Nanobody variants against quinol monooxygenase YgiN

The target is quinol monooxygenase YgiN from Lachnospiraceae: MLKVVAKLTVKKDKIEEFKKTAEELIKKSNAEEQNIFYTLNQSVEDEQKFAFIECWKDSDALKAHEASEHFTKIFPMLGELAEISAPVELYNEVEY

The starting nanobody, numbered sequentially along its chain: QVQLVESGGGLVQPGGSLRLSCAASGFSTSFDDFKTMGWFRQAPGQGLEAVAAIDSSGGLTYYADSVKGRFTISRDNSKNTLYLQMNSLRAEDTAVYYCAADLSSYFRVYDDFTYWGQGTLVTVSS

Predicted complex (target, then binder):
């Protein structure tokens, strides 16, 4: 299973708008057949810092997500409200 | 055969400005299919550093902390060109600057980009 961490810094006066804009993206991404979970998370230390934390079956599932109507519609809208804090990171889960 | 060609490098004094351009050419799909584009740099004896990145819409950006407030990335999809406006240049900005493009919307570590330019030298010196 593939984990995604995408960190954003949201403009101070756009935090509520950002959360609202992300709502449809969260709902529809969680409804994708090959999605395990798709969450938006706010830092406990800095209200402007957010992370999408996602889990997908594999890299093909992630590619399908990037092509989806909800991603292609909403992703550009995020650019008006936030900036990328760090490069996106991908992880394979270590099993114990 | 996608080609990325950088221009606008050169010698400039500290505090000066340069504008780098990266022209995309070749056959294939629309420039909009480069879902992520970015600028990377390598100073002598250093590893490759991500400087800035931008999505296909031009709205979602990344900047390294060392360049925030001084550098501005932009792209003009009608001209198939990526730009880096570099203001308030410092000696530590001296490096070879590379343009890169990728088909994924996810900006990742610098070595995951599919297409790379040959680089343009920027020297910041008195």

All structures and outcomes here come from computation, so each verdict is a prediction and none is a laboratory measurement.

With the starting nanobody as the reference, what does T61A+S104R do?

Result: The variant is predicted to bind worse. In the reference, Thr61 in CDR2 makes a backbone-to-backbone hydrogen bond with target Ile84, and Ser104 in CDR3 hydrogen bonds to target Glu66. Alanine can offer the same backbone, so the long arginine is the likelier problem, but the variant cannot be placed reliably and neither mutation is tested alone.

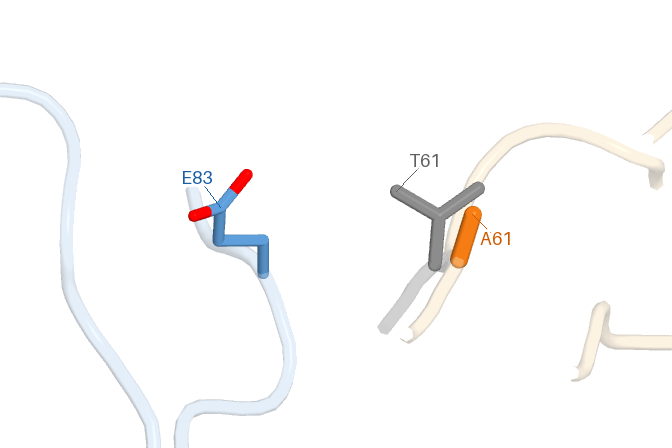
T61A is shown near target Glu83, with the old side chain gray, the new one orange and the target blue. In every panel, a dashed line is a polar contact in that particular model; the text goes by what most predictions agree on, which may be fewer bonds.

How does S104Y+S105K, a pair of neighbors in CDR3, compare with the reference?

Result: The pair is computed to be unfavorable. Both serines hydrogen bond to target Glu66, Ser105 through its backbone, and Ser105 also rests against target Phe71 and Phe75. The new contacts are uncertain, but tyrosine and lysine may be too large for a loop lying so close to these helical residues.

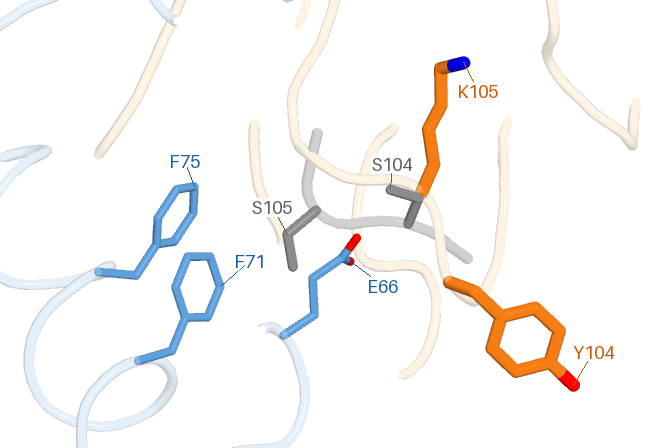
S104Y+S105K is laid onto the reference pose, beside target Glu66, Phe71 and Phe75.

What happens with D55S+S105F, which changes both CDR2 and CDR3?

Result: This variant is predicted to bind worse. Binder Asp55 and Ser105 both touch target Phe75 in the reference. A phenylalanine might seem suited to that aromatic surface, yet no dependable arrangement emerges. The ring may lack room, or the loss of the aspartate may matter.

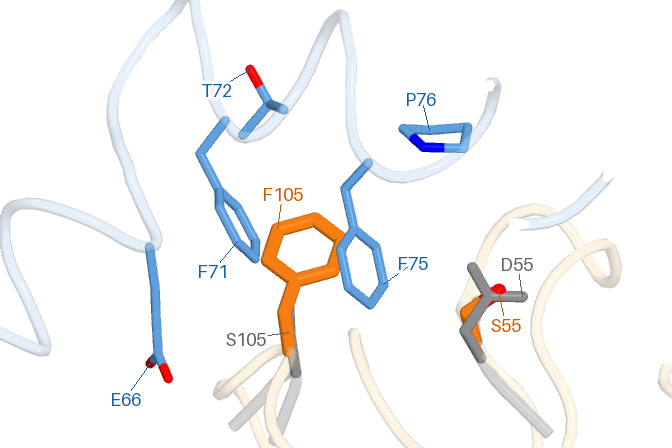
D55S+S105F is shown with target Glu66, Phe71, Thr72, Phe75 and Pro76.

What is the effect of F107T in CDR3?

Result: The mutation is computed to be strongly unfavorable. Binder Phe107 lies against target Pro87 and forms a backbone hydrogen bond with target Val88. The variant's placement is unresolved, but the small, branched threonine probably cannot replace a flat ring against proline, packing that may also steady the backbone bond.

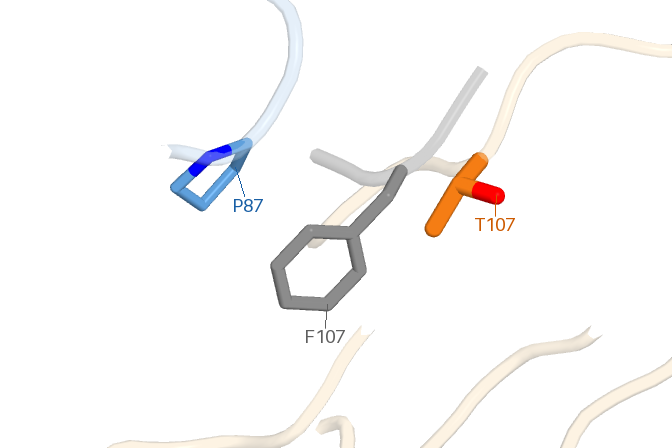
F107T is shown beside target Pro87.

How does the nanobody respond to S105R+R108Y in CDR3?

Result: It is predicted to bind worse. The mutations put a long, charged side chain where Ser105 meets target Phe71 and Phe75, and a ring where Arg108 meets target Leu90. Either could disturb the fit, and there is no trustworthy model of the complex to tell them apart.

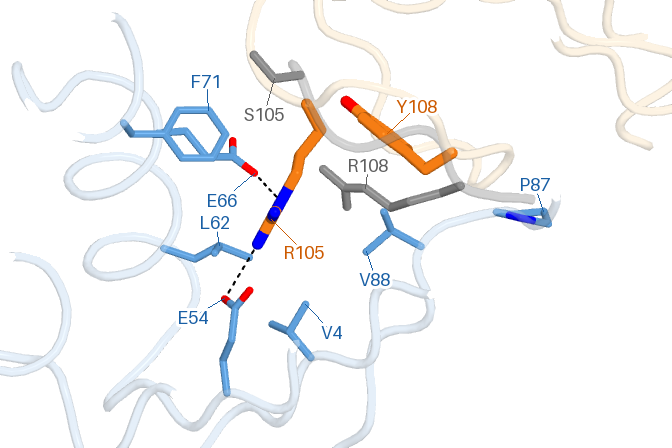
S105R+R108Y appears with target Val4, Glu54, Leu62, Glu66, Phe71, Pro87 and Val88.

What does R108L do on its own?

Result: Leucine is computed to be unfavorable here. The contact between binder Arg108 and target Leu90 might suggest a hydrophobic replacement, but arginine also has a nonpolar stem that can pack. Its reach or charge may be useful, although the leucine's contacts are too uncertain to say.

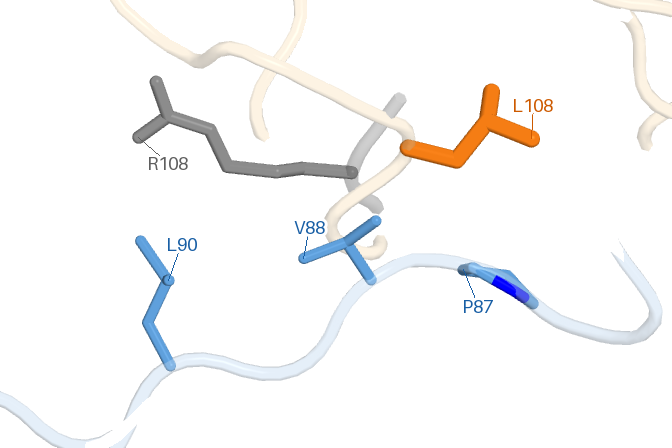
R108L is shown near target Pro87, Val88 and Leu90.

How does R108W fare at the same position?

Result: The variant is predicted to bind worse, and its position on the target is unclear. Tryptophan offers target Leu90 a broad nonpolar surface in place of a flexible, charged chain. Together with the leucine result, this suggests that hydrophobicity alone cannot replace binder Arg108.

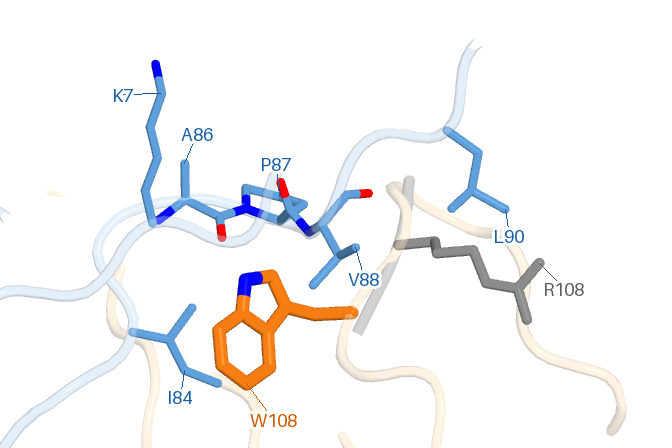
R108W is laid onto the reference pose, with target Lys7, Ile84, Ala86, Pro87, Val88 and Leu90.

What follows from F107Y+V109T in CDR3?

Result: This pair is predicted to bind much worse. In the reference, binder Phe107 packs against target Pro87, while binder Val109 only grazes it. Each mutation introduces a hydroxyl group, which can be costly to bury without a partner, but no reliable structure is available to support that explanation.

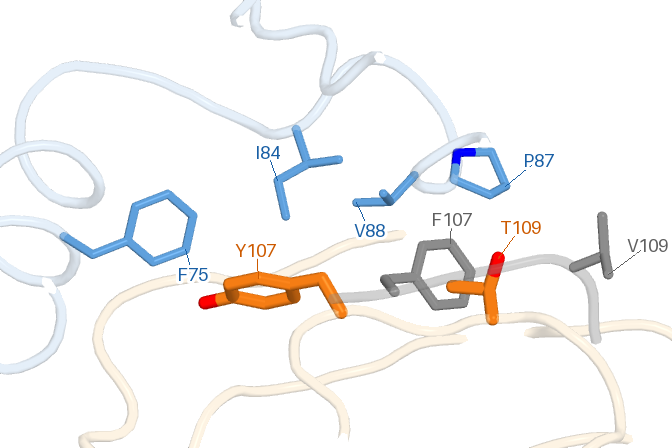
F107Y+V109T is shown with target Phe75, Ile84, Pro87 and Val88.

What does S104R+S105D do in place of the two CDR3 serines?

Result: The combination is computed to be strongly unfavorable, with no settled arrangement on the target. The serines hydrogen bond to target Glu66, so an aspartate at binder position 105 could bring like charges together. Arginine might attract that glutamate, but both variants carrying S104R fall behind, perhaps because of its bulk.

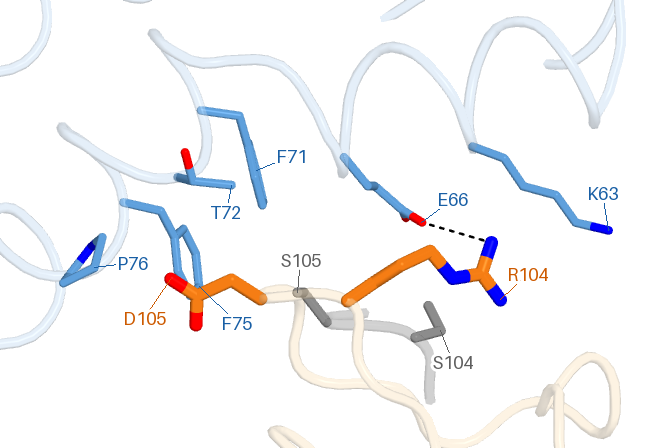
S104R+S105D appears with target Lys63, Glu66, Phe71, Thr72, Phe75 and Pro76.

How does F107H+V109I compare with the reference?

Result: The variant is predicted to bind much worse, so the starting nanobody remains the reference. A smaller, more polar ring replaces the phenylalanine beside target Pro87, while binder position 109 grows slightly. The new contacts cannot be assigned. Every replacement of binder Phe107 comes with a large predicted loss, although only F107T isolates the position.

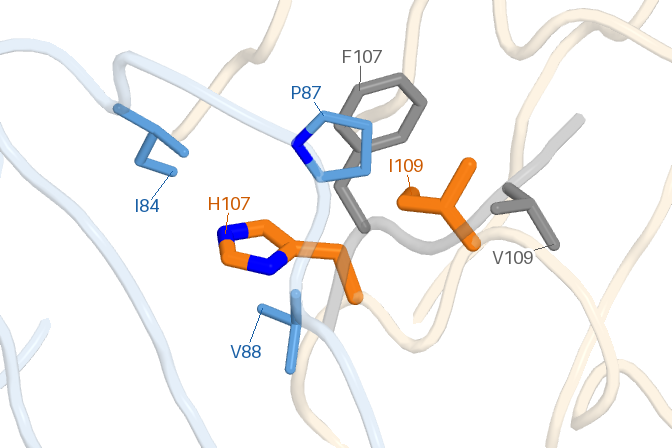
F107H+V109I is shown near target Ile84, Pro87 and Val88.

What happens with G59S+L60F, a pair of neighbors in CDR2?

Result: This variant is predicted to bind better and becomes the reference. Where binder Gly59 only brushes target Gly79, serine hydrogen bonds to the backbone of target Pro76 and packs against Gly79 and Glu80. Binder Phe60 keeps the leucine's contacts with target Phe75, Gly79, Glu83 and Ile84, and also reaches Leu8 and Leu78. The new hydrogen bond and the wider hydrophobic contact may both contribute, but their shares cannot be separated.

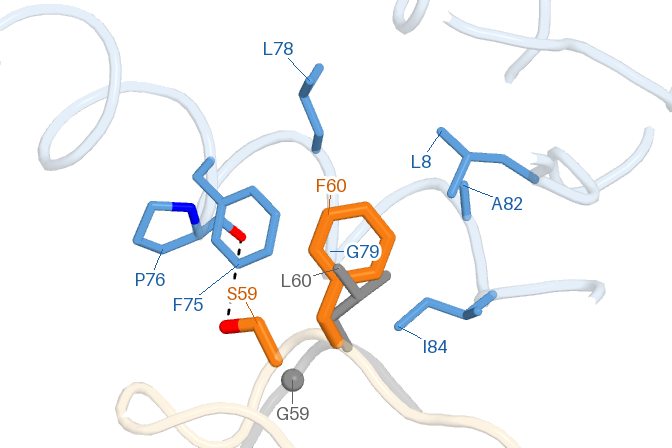
G59S+L60F is shown with target Leu8, Phe75, Pro76, Leu78, Gly79, Ala82 and Ile84.

What is the effect of V109S in CDR3?

Result: The mutation is computed to be favorable and is carried forward. In the current reference, binder Val109 packs against target Pro87, whereas serine hardly reaches it. Reduced contact does not explain the gain. A small polar residue may simply suit a partly exposed spot, or let the loop settle more comfortably.

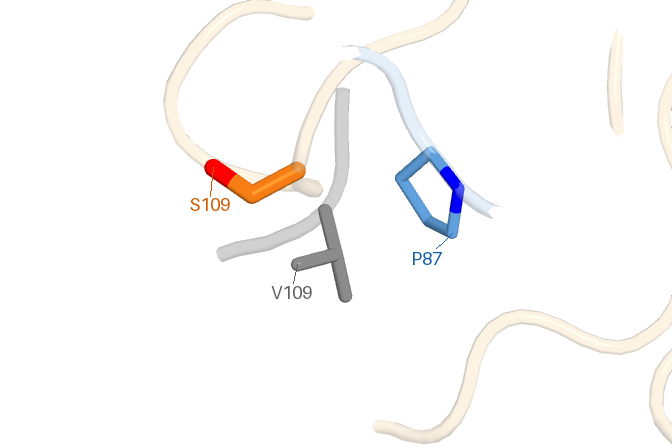
V109S is shown beside target Pro87.

How does the nanobody respond to F60M+Y110D, in CDR2 and CDR3?

Result: It is predicted to bind better, and both mutations join the reference. Binder Met60 retains target Phe75, Leu78, Gly79 and Ile84 but gives up Leu8, Ala82 and Glu83, which the phenylalanine touches in the preceding reference. Binder Ser105 also loses contact with target Phe75, and neither tyrosine nor aspartate at binder position 110 touches the target consistently. The contacts therefore do not account for the gain, which might reflect methionine's flexibility or an indirect effect of the aspartate on CDR3.

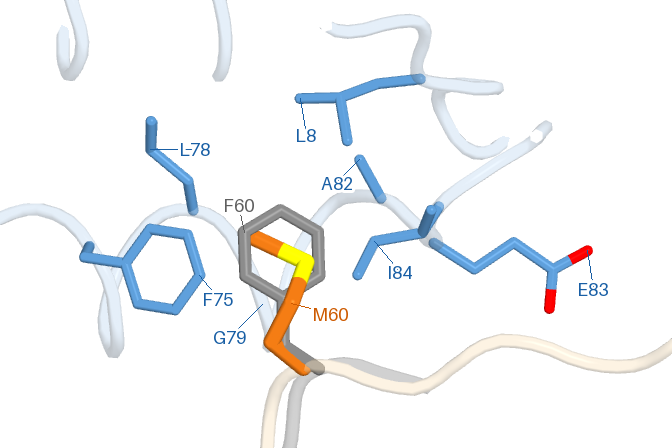
F60M appears with target Leu8, Phe75, Leu78, Gly79, Ala82, Glu83 and Ile84.

What follows from D55W+Y62W in CDR2?

Result: The pair is computed to be strongly unfavorable and is not kept. Binder Trp55 still touches target Phe75 and adds Ile84. Binder Trp62 covers target Ile84 through Pro87, as the tyrosine does, and adds a hydrogen bond to the backbone of Ser85. In CDR3, however, Ser104 loses its hydrogen bond to target Glu66, Tyr106 leaves target Phe71 and Phe107 leaves target Ile84, though binder Ser105 gains packing against target Glu66. The bulky rings may win local contact at the expense of the other loop's fit.

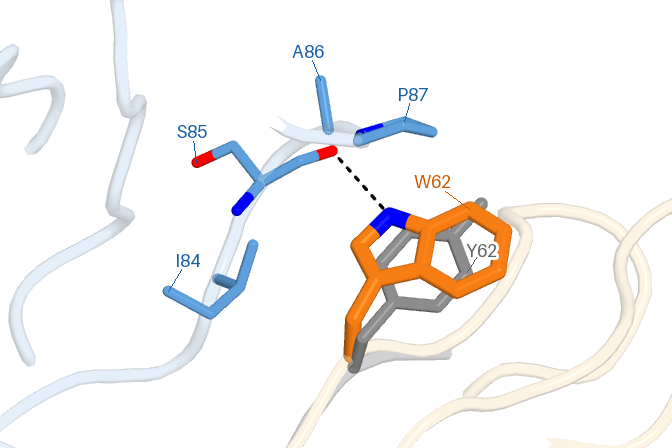
Y62W is shown along target Ile84, Ser85, Ala86 and Pro87.

What does S59L+T61L do in CDR2?

Result: The variant is predicted to bind worse, leaving the reference unchanged. Binder Leu59 touches target Pro76, Gly79 and Glu80, but lacks the serine's hydrogen bond to the Pro76 backbone. Binder Leu61 preserves the backbone bond with target Ile84. The missing hydrogen bond is the likelier cause, although T61L may also carry a cost.

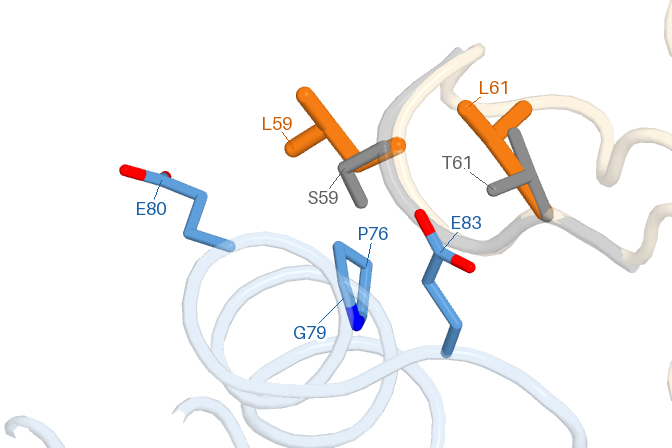
S59L+T61L is shown with target Pro76, Gly79, Glu80 and Glu83.

How does Y106H fare in CDR3?

Result: With histidine, the nanobody is predicted to bind much worse. Binder Tyr106 sits among target Val4, Leu62, Glu66, Phe71 and Val88 and hydrogen bonds to Glu54. Histidine bonds to target Glu66 instead and loses Val4 and Phe71, while binder Ser105 gains packing against Glu66. The site appears to need tyrosine's length, with a ring to fill the largely nonpolar space and a hydroxyl to reach target Glu54.

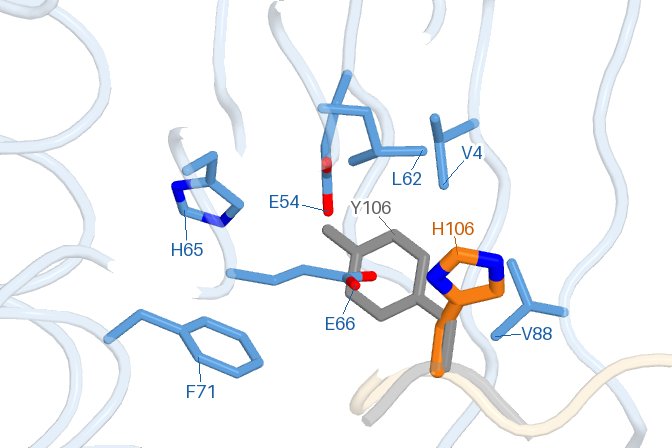
Y106H appears among target Val4, Glu54, Leu62, His65, Glu66, Phe71 and Val88.

What happens with D55K+R108K, in CDR2 and CDR3?

Result: The combination is computed to be strongly unfavorable, and the reference stands. D55K reverses a charge next to target Phe75, while R108K keeps the positive charge next to target Leu90. The reversal is the more drastic change, but other replacements of binder Arg108 also fall behind. With the variant's placement in doubt, neither mutation can be singled out.

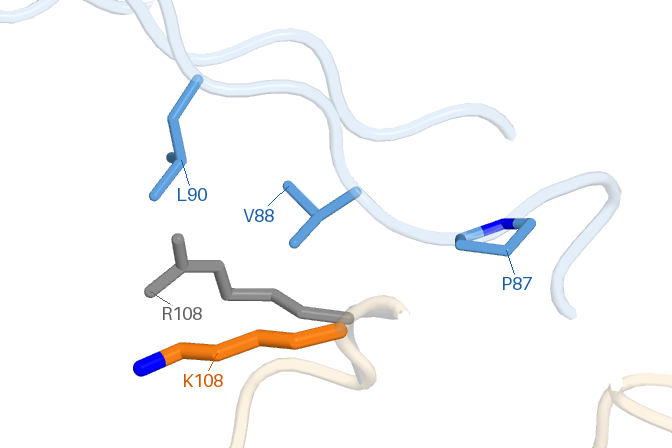
R108K is shown near target Pro87, Val88 and Leu90.

The best design of the series carries G59S+L60M+V109S+Y110D. It is predicted to bind much better than the starting nanobody, and its interface is modelled with confidence.

Its sequence is: QVQLVESGGGLVQPGGSLRLSCAASGFSTSFDDFKTMGWFRQAPGQGLEAVAAIDSSGSMTYYADSVKGRFTISRDNSKNTLYLQMNSLRAEDTAVYYCAADLSSYFRSDDDFTYWGQGTLVTVSS

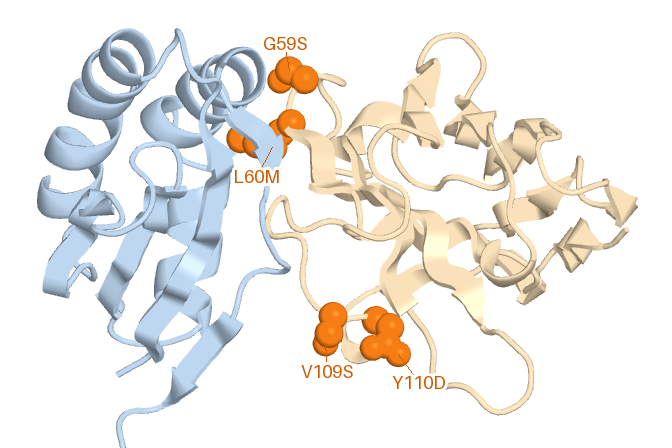
The whole final complex is shown with the target pale blue, the binder pale orange and the side chains that differ from the start as orange spheres.

Against this target, the predictions favor a CDR3 built around binder Tyr106 and Phe107. The tyrosine combines hydrophobic packing with a hydrogen bond to target Glu54, and the phenylalanine covers target Ile84 and Pro87 while its backbone pairs with Val88. Serines are preferred at binder positions 104 and 105, beside target Glu66, though the evidence comes only from paired mutations. Arginine is favored at binder position 108, against target Leu90, and serine over valine at 109.

In CDR2, the predictions favor a small hydrogen bond donor at 59 for the backbone of target Pro76, and a hydrophobic side chain such as methionine at 60 for target Phe75, Leu78 and Ile84. The backbone of binder Thr61 and the ring of Tyr62 hold the target stretch from Ile84 to Pro87. Around these, binder Asp55 meets target Phe75, binder Ser57 meets target Pro76, and framework Lys68 forms a salt bridge with target Glu83.

The predictions argue against bulky or charged residues at binder positions 104 and 105, against replacing either aromatic residue at 106 and 107, and against paired tryptophans at 55 and 62. They favor a binder whose two loops fit the target together, even where a larger side chain would make more local contact.